# Designing a minibinder for a DUF2249 domain-containing protein

The target is a DUF2249 domain-containing protein from Pseudomonadota, and the sequence used may be one domain of it. Its site is a patch of prolines, methionines and other nonpolar residues, bordered by charged side chains.

Target sequence: MMNKPNQTPPAPATLDGDGCWQLDLRGLAPPQPMVTILRHLEEHAADGRALVVRLERDPVMLYPELAERGWEARPLDGEAGEVRLRLQRA

Starting binder, 88 residues: MSVEEKIEKLIKIFEKYGNEKGVKKAKRLRKFKEELEKMPEEEALSYIAYIIVAAGSPEVRKLLKNPKVRKEVEEIFEENPGFKEYLQ

This is the structural model for those sequences.
């Protein structure tokens, strides 16, 4: 636990009905969205599944880290104030 | 010392110890200067620490096992809580 109790830990990733991982990372302070995403990709590297993430802002520093690991991101339609990305193996 | 100056010091440390992967990664952070300046300094330093230390290459992590190098890097991050977490 990095901060005082009013810092919300990330919700666990869940599988959706299409077999894609889902993560809601809104409410997390930097760099926790990046940390959570990269840990997920490491833990689940072998399963071939995409990961859909919900974020409060465009994670501009994440994209080079994804590329180094052989992943890419595609924007999805999201609600106002939301950035939604589909992450998948390149 | 500004976030930009801290990035430049990281580059110099990695150059000093011949760590090309660390130099490349730290130089890439220059490209995010504007983004890093838009956030509180503590968050910016935690981002930099994560990218360089925890998400860094094996070559960088090996270099940081050297206590002399680690101390030089620690001086850049001071008491940043993210850095303390990621260095363990």
């Amino acid at each position: 636990m990095m901060n005082k109790p009013n810092q919300t830990p990330p919700a666990p990733a869940t599988l959706d009905g299409d077999g894609c991982w889902q993560l809601d990372l809104r409410g997390l302070a930097p760099p926790q969205p990046m940390v959570t995403i990269l840990r997920h990709l490491e833990e689940h590297a072998a399963d071939g599944r995409a990961l859909v993430v919900r974020l409060e802002r465009d994670p501009v520093m994440l994209y080079p880290e994804l590329a180094e690991r052989g992943w890419e991101a595609r924007p999805l339609d999201g609600e106002a104030g939301e950035v939604r990305l589909r992450l998948q193996r390149a | 010392m500004s976030v930009e100056e801290k990035i430049e010091k990281l580059i110099k440390i990695f150059e000093k110890y011949g760590n090309e992967k660390g130099v490349k990664k730290a130089k890439r952070l220059r490209k995010f200067k504007e983004e890093l300046e838009k956030m509180p300094e503590e968050e910016a330093l935690s981002y930099i620490a994560y990218i360089i230390v925890a998400a860094g290459s094996p070559e960088v992590r090996k270099l940081l096992k050297n206590p002399k190098v680690r101390k030089e890097v620690e001086e850049i991050f001071e008491e940043n809580p993210g850095f303390k977490e990621y260095l363990q």

The patch comprises target loop residues P30 and P31 and helical residues M34, V35, L38, V60, M61 and P64, with E65, E68 and R69 alongside. The binder meets it mainly through its second and third helices.

Nothing here comes from experiment: all structures and effects on binding are computed predictions. Each variant is built from and compared with the working design, meaning the best design so far.

1. How does I7L+P40S+N66K compare with the starting binder? Result: It performs about the same in silico and is not kept. None of these binder positions holds a lasting contact with the target before or after substitution. Binder M39 gains a contact with target P30, to no evident advantage.

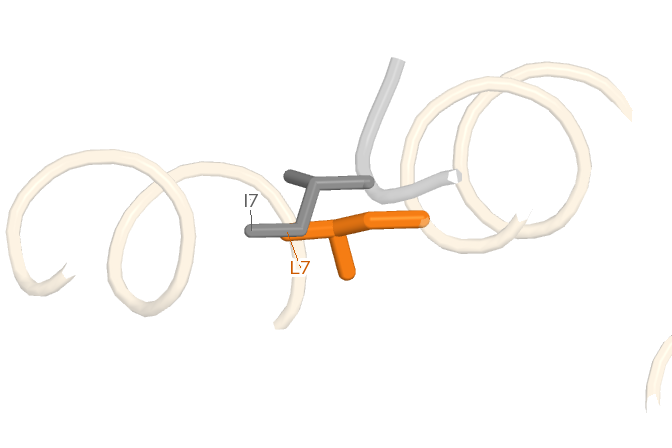
Binder substitution I7L has no target residue near enough to draw; close-ups show old side chains in gray, new ones in orange and target residues in blue. Each close-up shows one of several predicted models, with close polar atoms joined by dashes; the discussion ignores those that don't recur across predictions.

2. What does Y50M+I51L+A55Y do in the binder's third helix? Result: The calculation disfavors it. Binder M50 keeps the tyrosine's contacts with target M34 and V35 but trades L38 for P31, while L51 adds target E65 to M34 and M61. Binder A55 only grazes the target, whereas Y55 lies against target V35, L38 and R39 and makes a backbone hydrogen bond with R69. Added contacts thus need not improve a design, though no single substitution can be blamed.

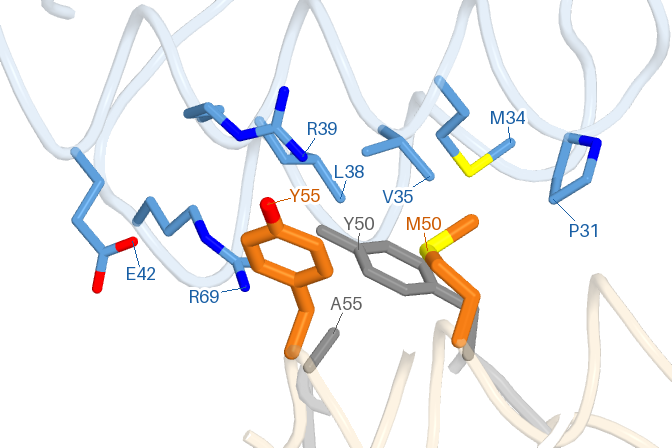
Binder Y50M+A55Y is shown with target P31, M34, V35, L38, R39 and R69.

3. How does E8D+Y47F+N66E fare? Result: It outperforms the starting binder in silico and becomes the working design. Binder F47, in the third helix, rests on target P30, P31, M34 and M61 just as Y47 does, while binder positions 8 and 66 lie off the interface. Removing a hydroxyl may suit these nonpolar surroundings, but its effect is not separated from the other substitutions.

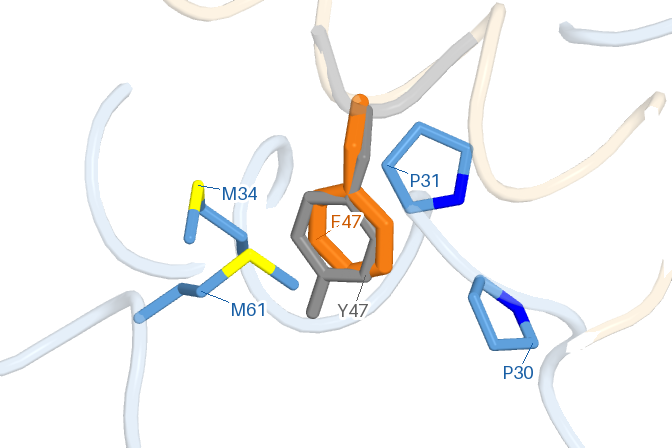
Binder Y47F is shown among target P30, P31, M34 and M61.

4. What follows from E34G+A55L+F77L? Result: The calculation finds little difference, and the working design stands. Binder A55 only brushes target R69, whereas the longer L55 reaches target L38 and E65. Binder positions 34 and 77 do not engage the target. The new packing may be worth little, or the accompanying substitutions may offset it.

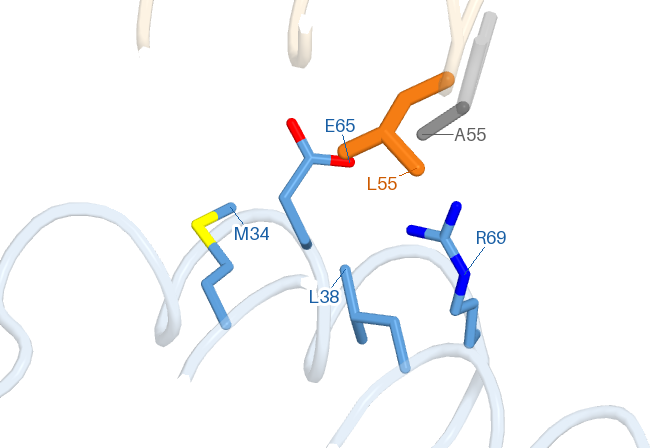
Binder A55L appears beside target M34, L38, E65 and R69.

5. What is the effect of the charge reversal K84E? Result: The variant is about level with the working design in silico and is set aside. Neither lysine nor glutamate at this position in the binder's sixth helix steadily touches the target, which probably explains the indifference to charge.

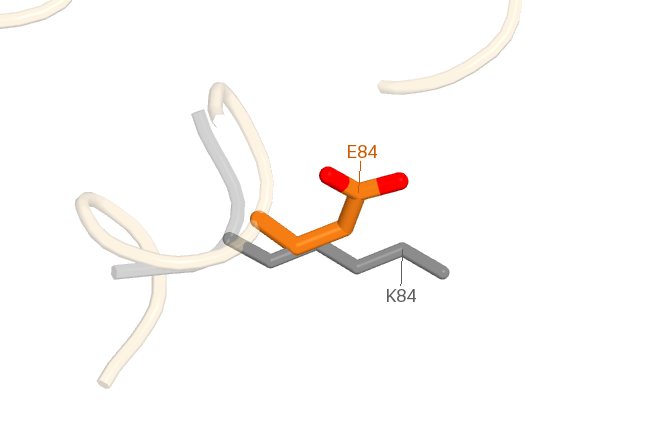
Binder K84E is shown with no target residue in drawing range.

6. How does the calculation treat F32R? Result: It is disfavored. Binder F32, in the second helix, covers target V60, M61 and P64. Arginine still leans on M61 and P64 and hydrogen-bonds to the V60 backbone, but binder R28 loses its packing with target P64 and its salt bridge to E65. New contacts elsewhere, including a salt bridge from binder E43 to target R57, do not make up the difference. This nonpolar surface seems better served by a phenyl ring than by a flexible, charged chain.

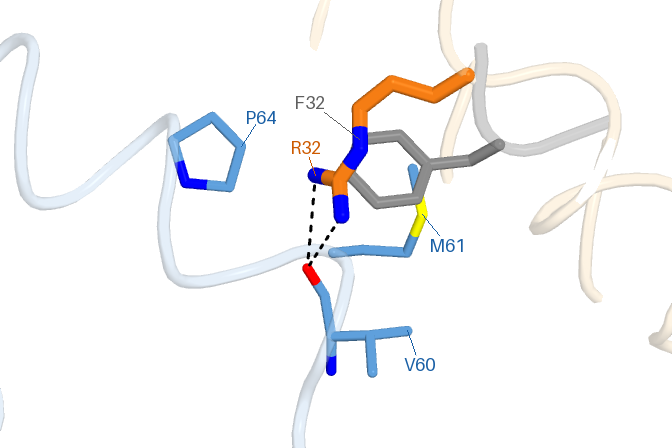
Binder F32R is shown against target V60, M61 and P64.

7. What happens with F47W? Result: It underperforms in silico by a wide margin. Tryptophan touches the same target residues as phenylalanine, namely P30, P31, M34 and M61, and binder Y50 and I51 even gain contacts with target P31 and M61, respectively. The contacts do not explain the drop, although the larger ring may fit the space less comfortably.

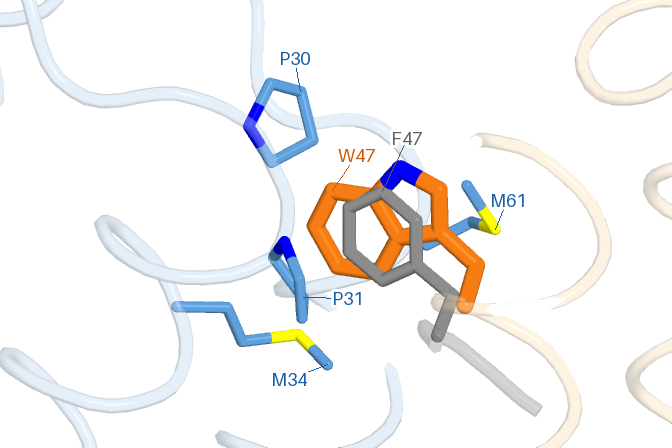
Binder F47W appears with target P30, P31, M34 and M61.

8. Where does F32N leave the design? Result: The calculation strongly disfavors it. Binder N32 retains target M61 but gives up the ring's contacts with V60 and P64. A short, polar amide probably covers too little of this hydrophobic surface.

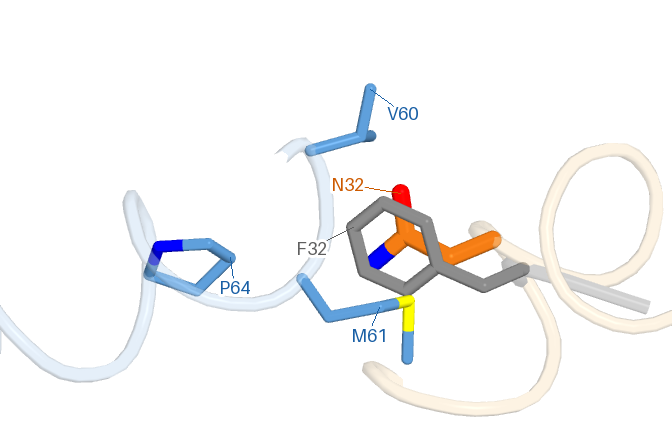
Binder F32N is shown beside target V60, M61 and P64.

9. How does K25I+R28Y+F47I perform? Result: It falls far below the working design in silico. No reliable placement on the target emerges, so its contacts are unknown. In the working design, K25 and R28 on the binder's second helix form salt bridges with target E65 and E68, and binder F47 sits among the target's prolines and methionines. Removing both positive charges and the ring plausibly undermines charge pairing and packing at once.

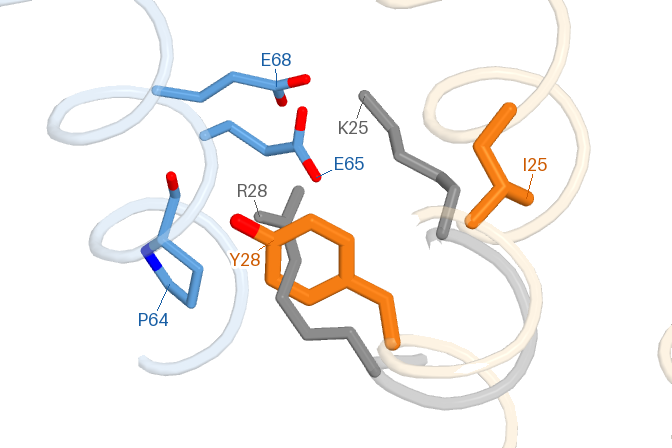
Binder K25I+R28Y is laid onto the earlier design's pose near target P64, E65 and E68.

10. What comes of F32R+E43R+Y50M? Result: This variant is heavily disfavored by the calculation. The modelled complex is too uncertain to interpret. The replaced binder residues span the site: F32 on target V60, M61 and P64, E43 on target P30, and Y50 on target M34, V35 and L38. F32R is already unfavorable alone, but the share of each substitution here is unresolved.

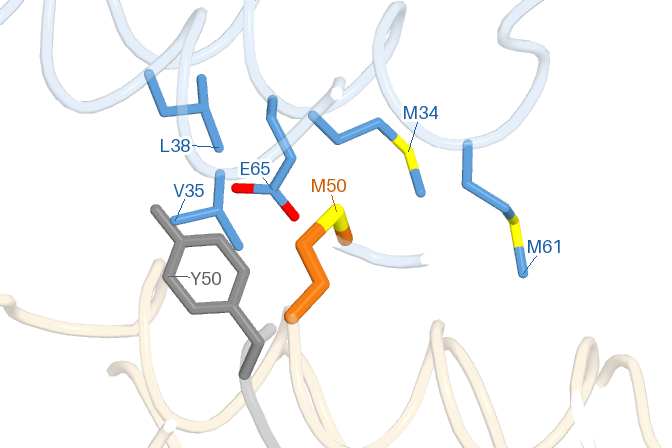
Binder Y50M is shown with target M34, V35, L38, M61 and E65.

11. What does E43R do alone? Result: It underperforms the working design in silico. Glutamate and arginine at this position in the binder's third helix both rest against target P30, so the contacts offer no explanation. The reversed charge may suit the local surroundings less well.

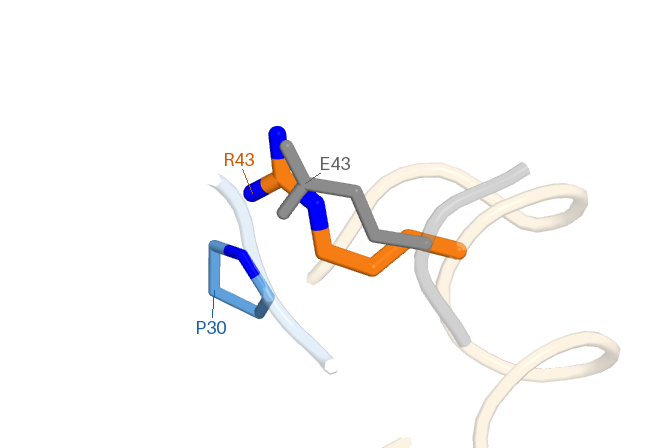
Binder E43R appears next to target P30.

12. How does S46A+A54V+A55L compare? Result: The calculation favors it, and all three substitutions enter the working design. Binder A46 keeps serine's contact with target P31, V54 finds no steady partner, and L55 replaces alanine's glancing approach to target R69 with packing on L38 and E65. Binder I51 also picks up target M61. A more nonpolar third helix may cover the patch better, but A55L also appears in the neutral variant 4 and cannot take sole credit.

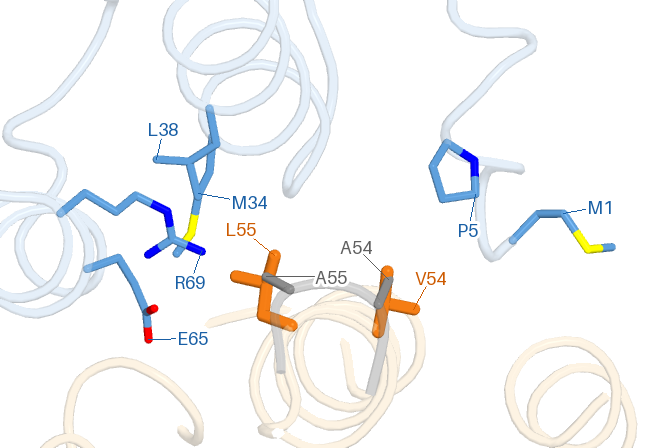
Binder A54V+A55L is shown with target M1, P5, M34, L38, E65 and R69.

13. What is the outcome of K21M? Result: It underperforms sharply in silico. Binder K21, in the second helix, has no persistent target contact, and methionine merely skims target E68. Binder I51 loses target M61, but these small shifts hardly explain so large an effect. The lysine may contribute longer-range attraction to the target's glutamates.

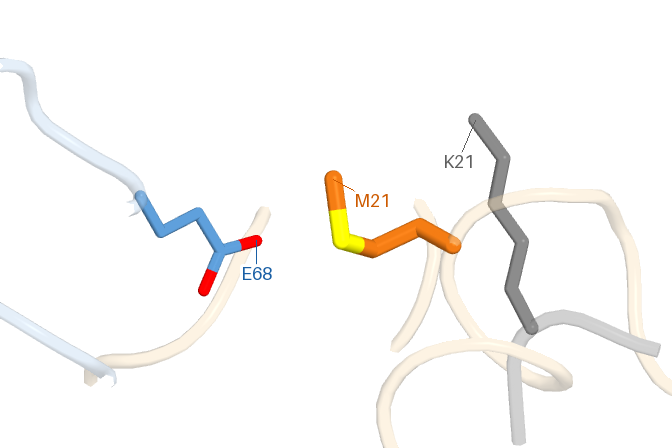
Binder K21M is shown near target E68.

14. How does F32N fare in the current working design? Result: It is again disfavored, though less severely than in variant 8. Asparagine holds on to target M61 while losing V60 and P64, and binder I51 loses its own contact with target M61. The revised third helix apparently cannot make up for the missing ring.

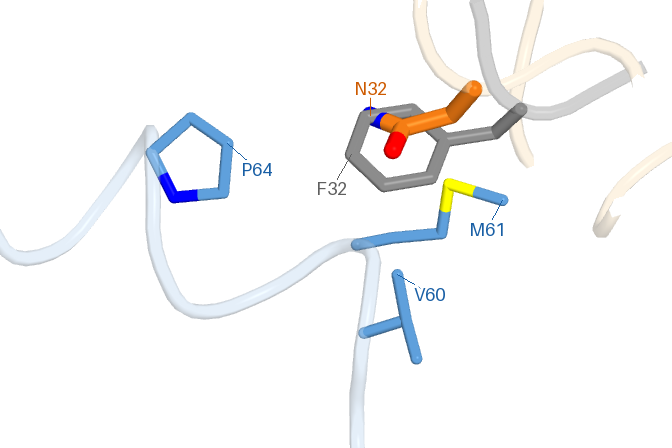
Binder F32N appears with target V60, M61 and P64.

15. What does K25E+L36V+E43V bring? Result: The variant greatly underperforms in silico. It cannot be positioned on the target with confidence. Binder K25 normally pairs with target E65 and E68, which a glutamate would be expected to repel. The shorter valines might also fail to reach target M61 and P30, the respective partners of binder L36 and E43. Any of these changes could contribute.

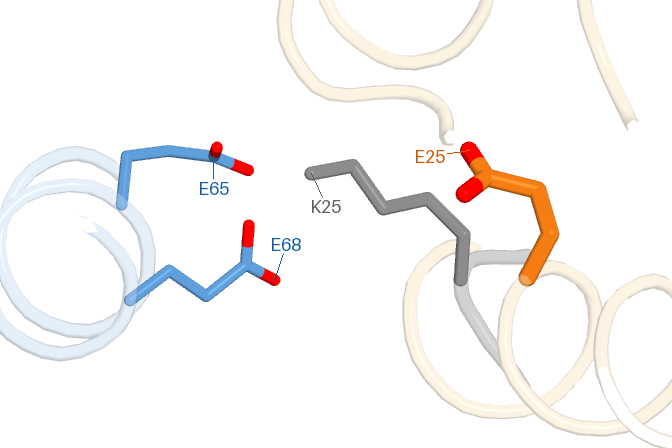
Binder K25E is laid onto the earlier design's pose beside target E65 and E68.

16. How is F32N+I51K+E85S judged? Result: The calculation disfavors it by a large margin. Binder N32 again keeps only target M61. Binder K51 exchanges isoleucine's packing on target M34 and M61 for a salt bridge to E65, and S85 drops a faint contact with target K4. Meanwhile, binder K25 loses target E68, and binder R28 loses target P64 and E65. Despite some fresh packing on the target's proline loop, the variant seems to sacrifice central hydrophobic contacts, and the new lysine may compete with R28.

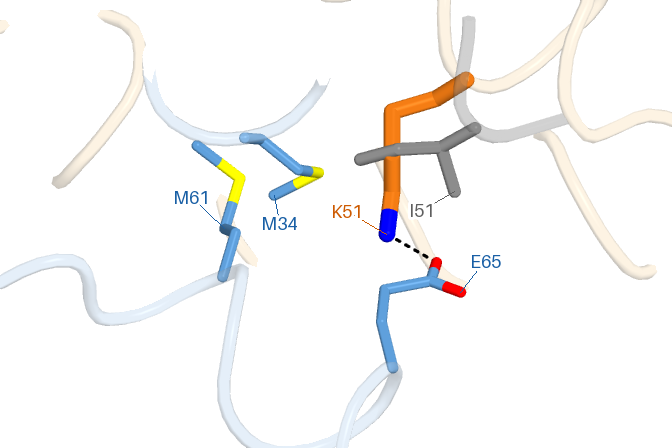
Binder I51K is shown with target M34, M61 and E65.

17. What happens with E59G? Result: It outperforms the working design in silico and is carried forward. Position 59, in the binder's fourth helix, has no stable target contact with either residue. Elsewhere, binder K24 gains a salt bridge to target E68 and binder Y50 reaches target M2, while binder F47 loses target M34. The benefit is presumably indirect, perhaps from removing a negative charge or letting the helices settle differently.

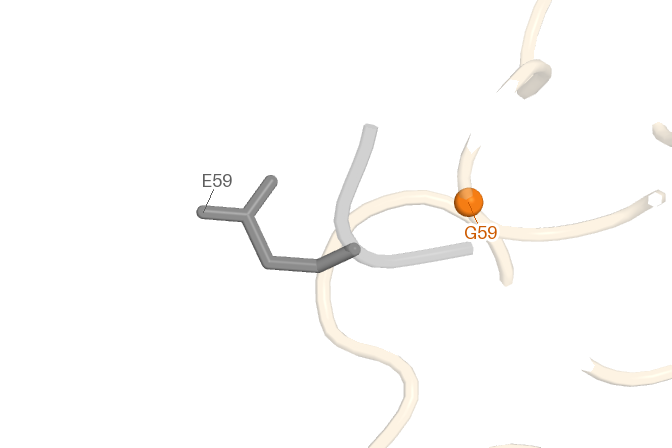
Binder E59G is shown with no target residue close enough to draw.

18. Where does F32A+F47Y+V54Q stand? Result: It is strongly disfavored by the calculation. Binder A32 scarcely reaches target V60 and M61 and loses P64. Binder Y47 regains target M34, and Q54 firms up valine's marginal contact with target M2, but binder K24 loses its salt bridge to target E68. Loss of the F32 ring is a likely contributor given variants 6, 8 and 14, although it is not isolated here.

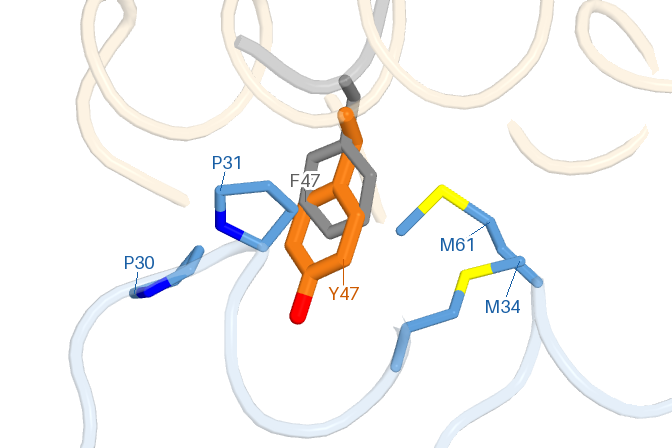
Binder F47Y appears among target P30, P31, M34 and M61.

19. How does F32W+M39R+V54L turn out? Result: It underperforms severely in silico. The prediction gives no dependable arrangement of the complex. In the working design, binder F32 lies on target V60, M61 and P64, while binder M39, in a loop, and V54 lightly touch target M61 and M2, respectively. Extra bulk or the new charge may disrupt the fit, but the causes cannot be separated.

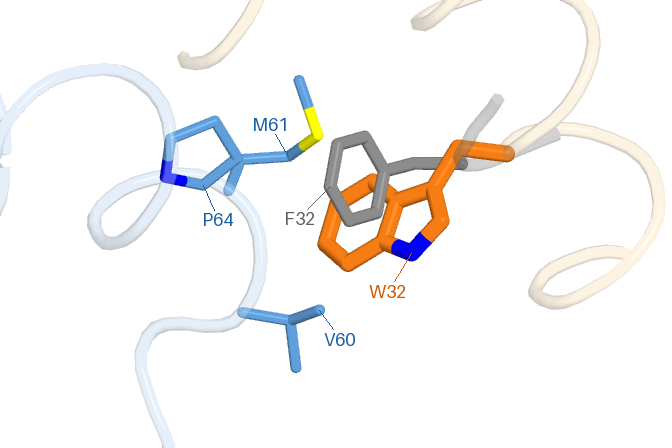
Binder F32W is shown against target V60, M61 and P64.

The best design overall is variant 17, which far outperforms the starting binder in silico and has a confidently predicted interface. It carries E8D+S46A+Y47F+A54V+A55L+E59G+N66E, accumulated from variants 3, 12 and 17.

Final sequence: MSVEEKIDKLIKIFEKYGNEKGVKKAKRLRKFKEELEKMPEEEALAFIAYIIVVLGSPGVRKLLKEPKVRKEVEEIFEENPGFKEYLQ

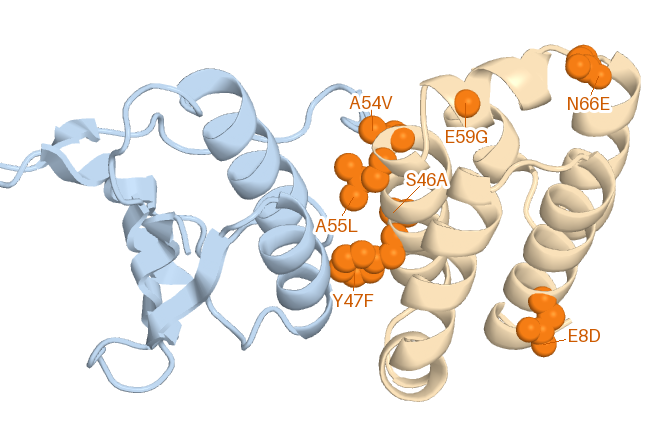
The whole final complex shows the target in pale blue, the binder in pale orange and side chains that differ from the start as orange spheres.

Against this target, the predictions favor a closely fitted hydrophobic face with a positively charged edge. Phenylalanine is the preferred residue among those tried at binder position 32, over target V60, M61 and P64, and at binder position 47, over target P30, P31 and M61. Binder L36, A46, Y50, I51 and L55 extend this face across target P31, M34, V35, L38 and M61, although the evidence for them comes only from combined substitutions. At the edge, binder K25 and R28 pair with target E65 and E68, and binder K24 joins them at E68. The predictions also favor keeping binder K21 and E43 and placing glycine at 59, for reasons the contacts leave unclear.

The calculations argue against polar or charged residues at binder position 32, tryptophan at 47, arginine at 43 and methionine at 21. With less certainty about the individual causes, they also disfavor combinations that strip the positive charge from binder positions 25 and 28 or put a charge at 51.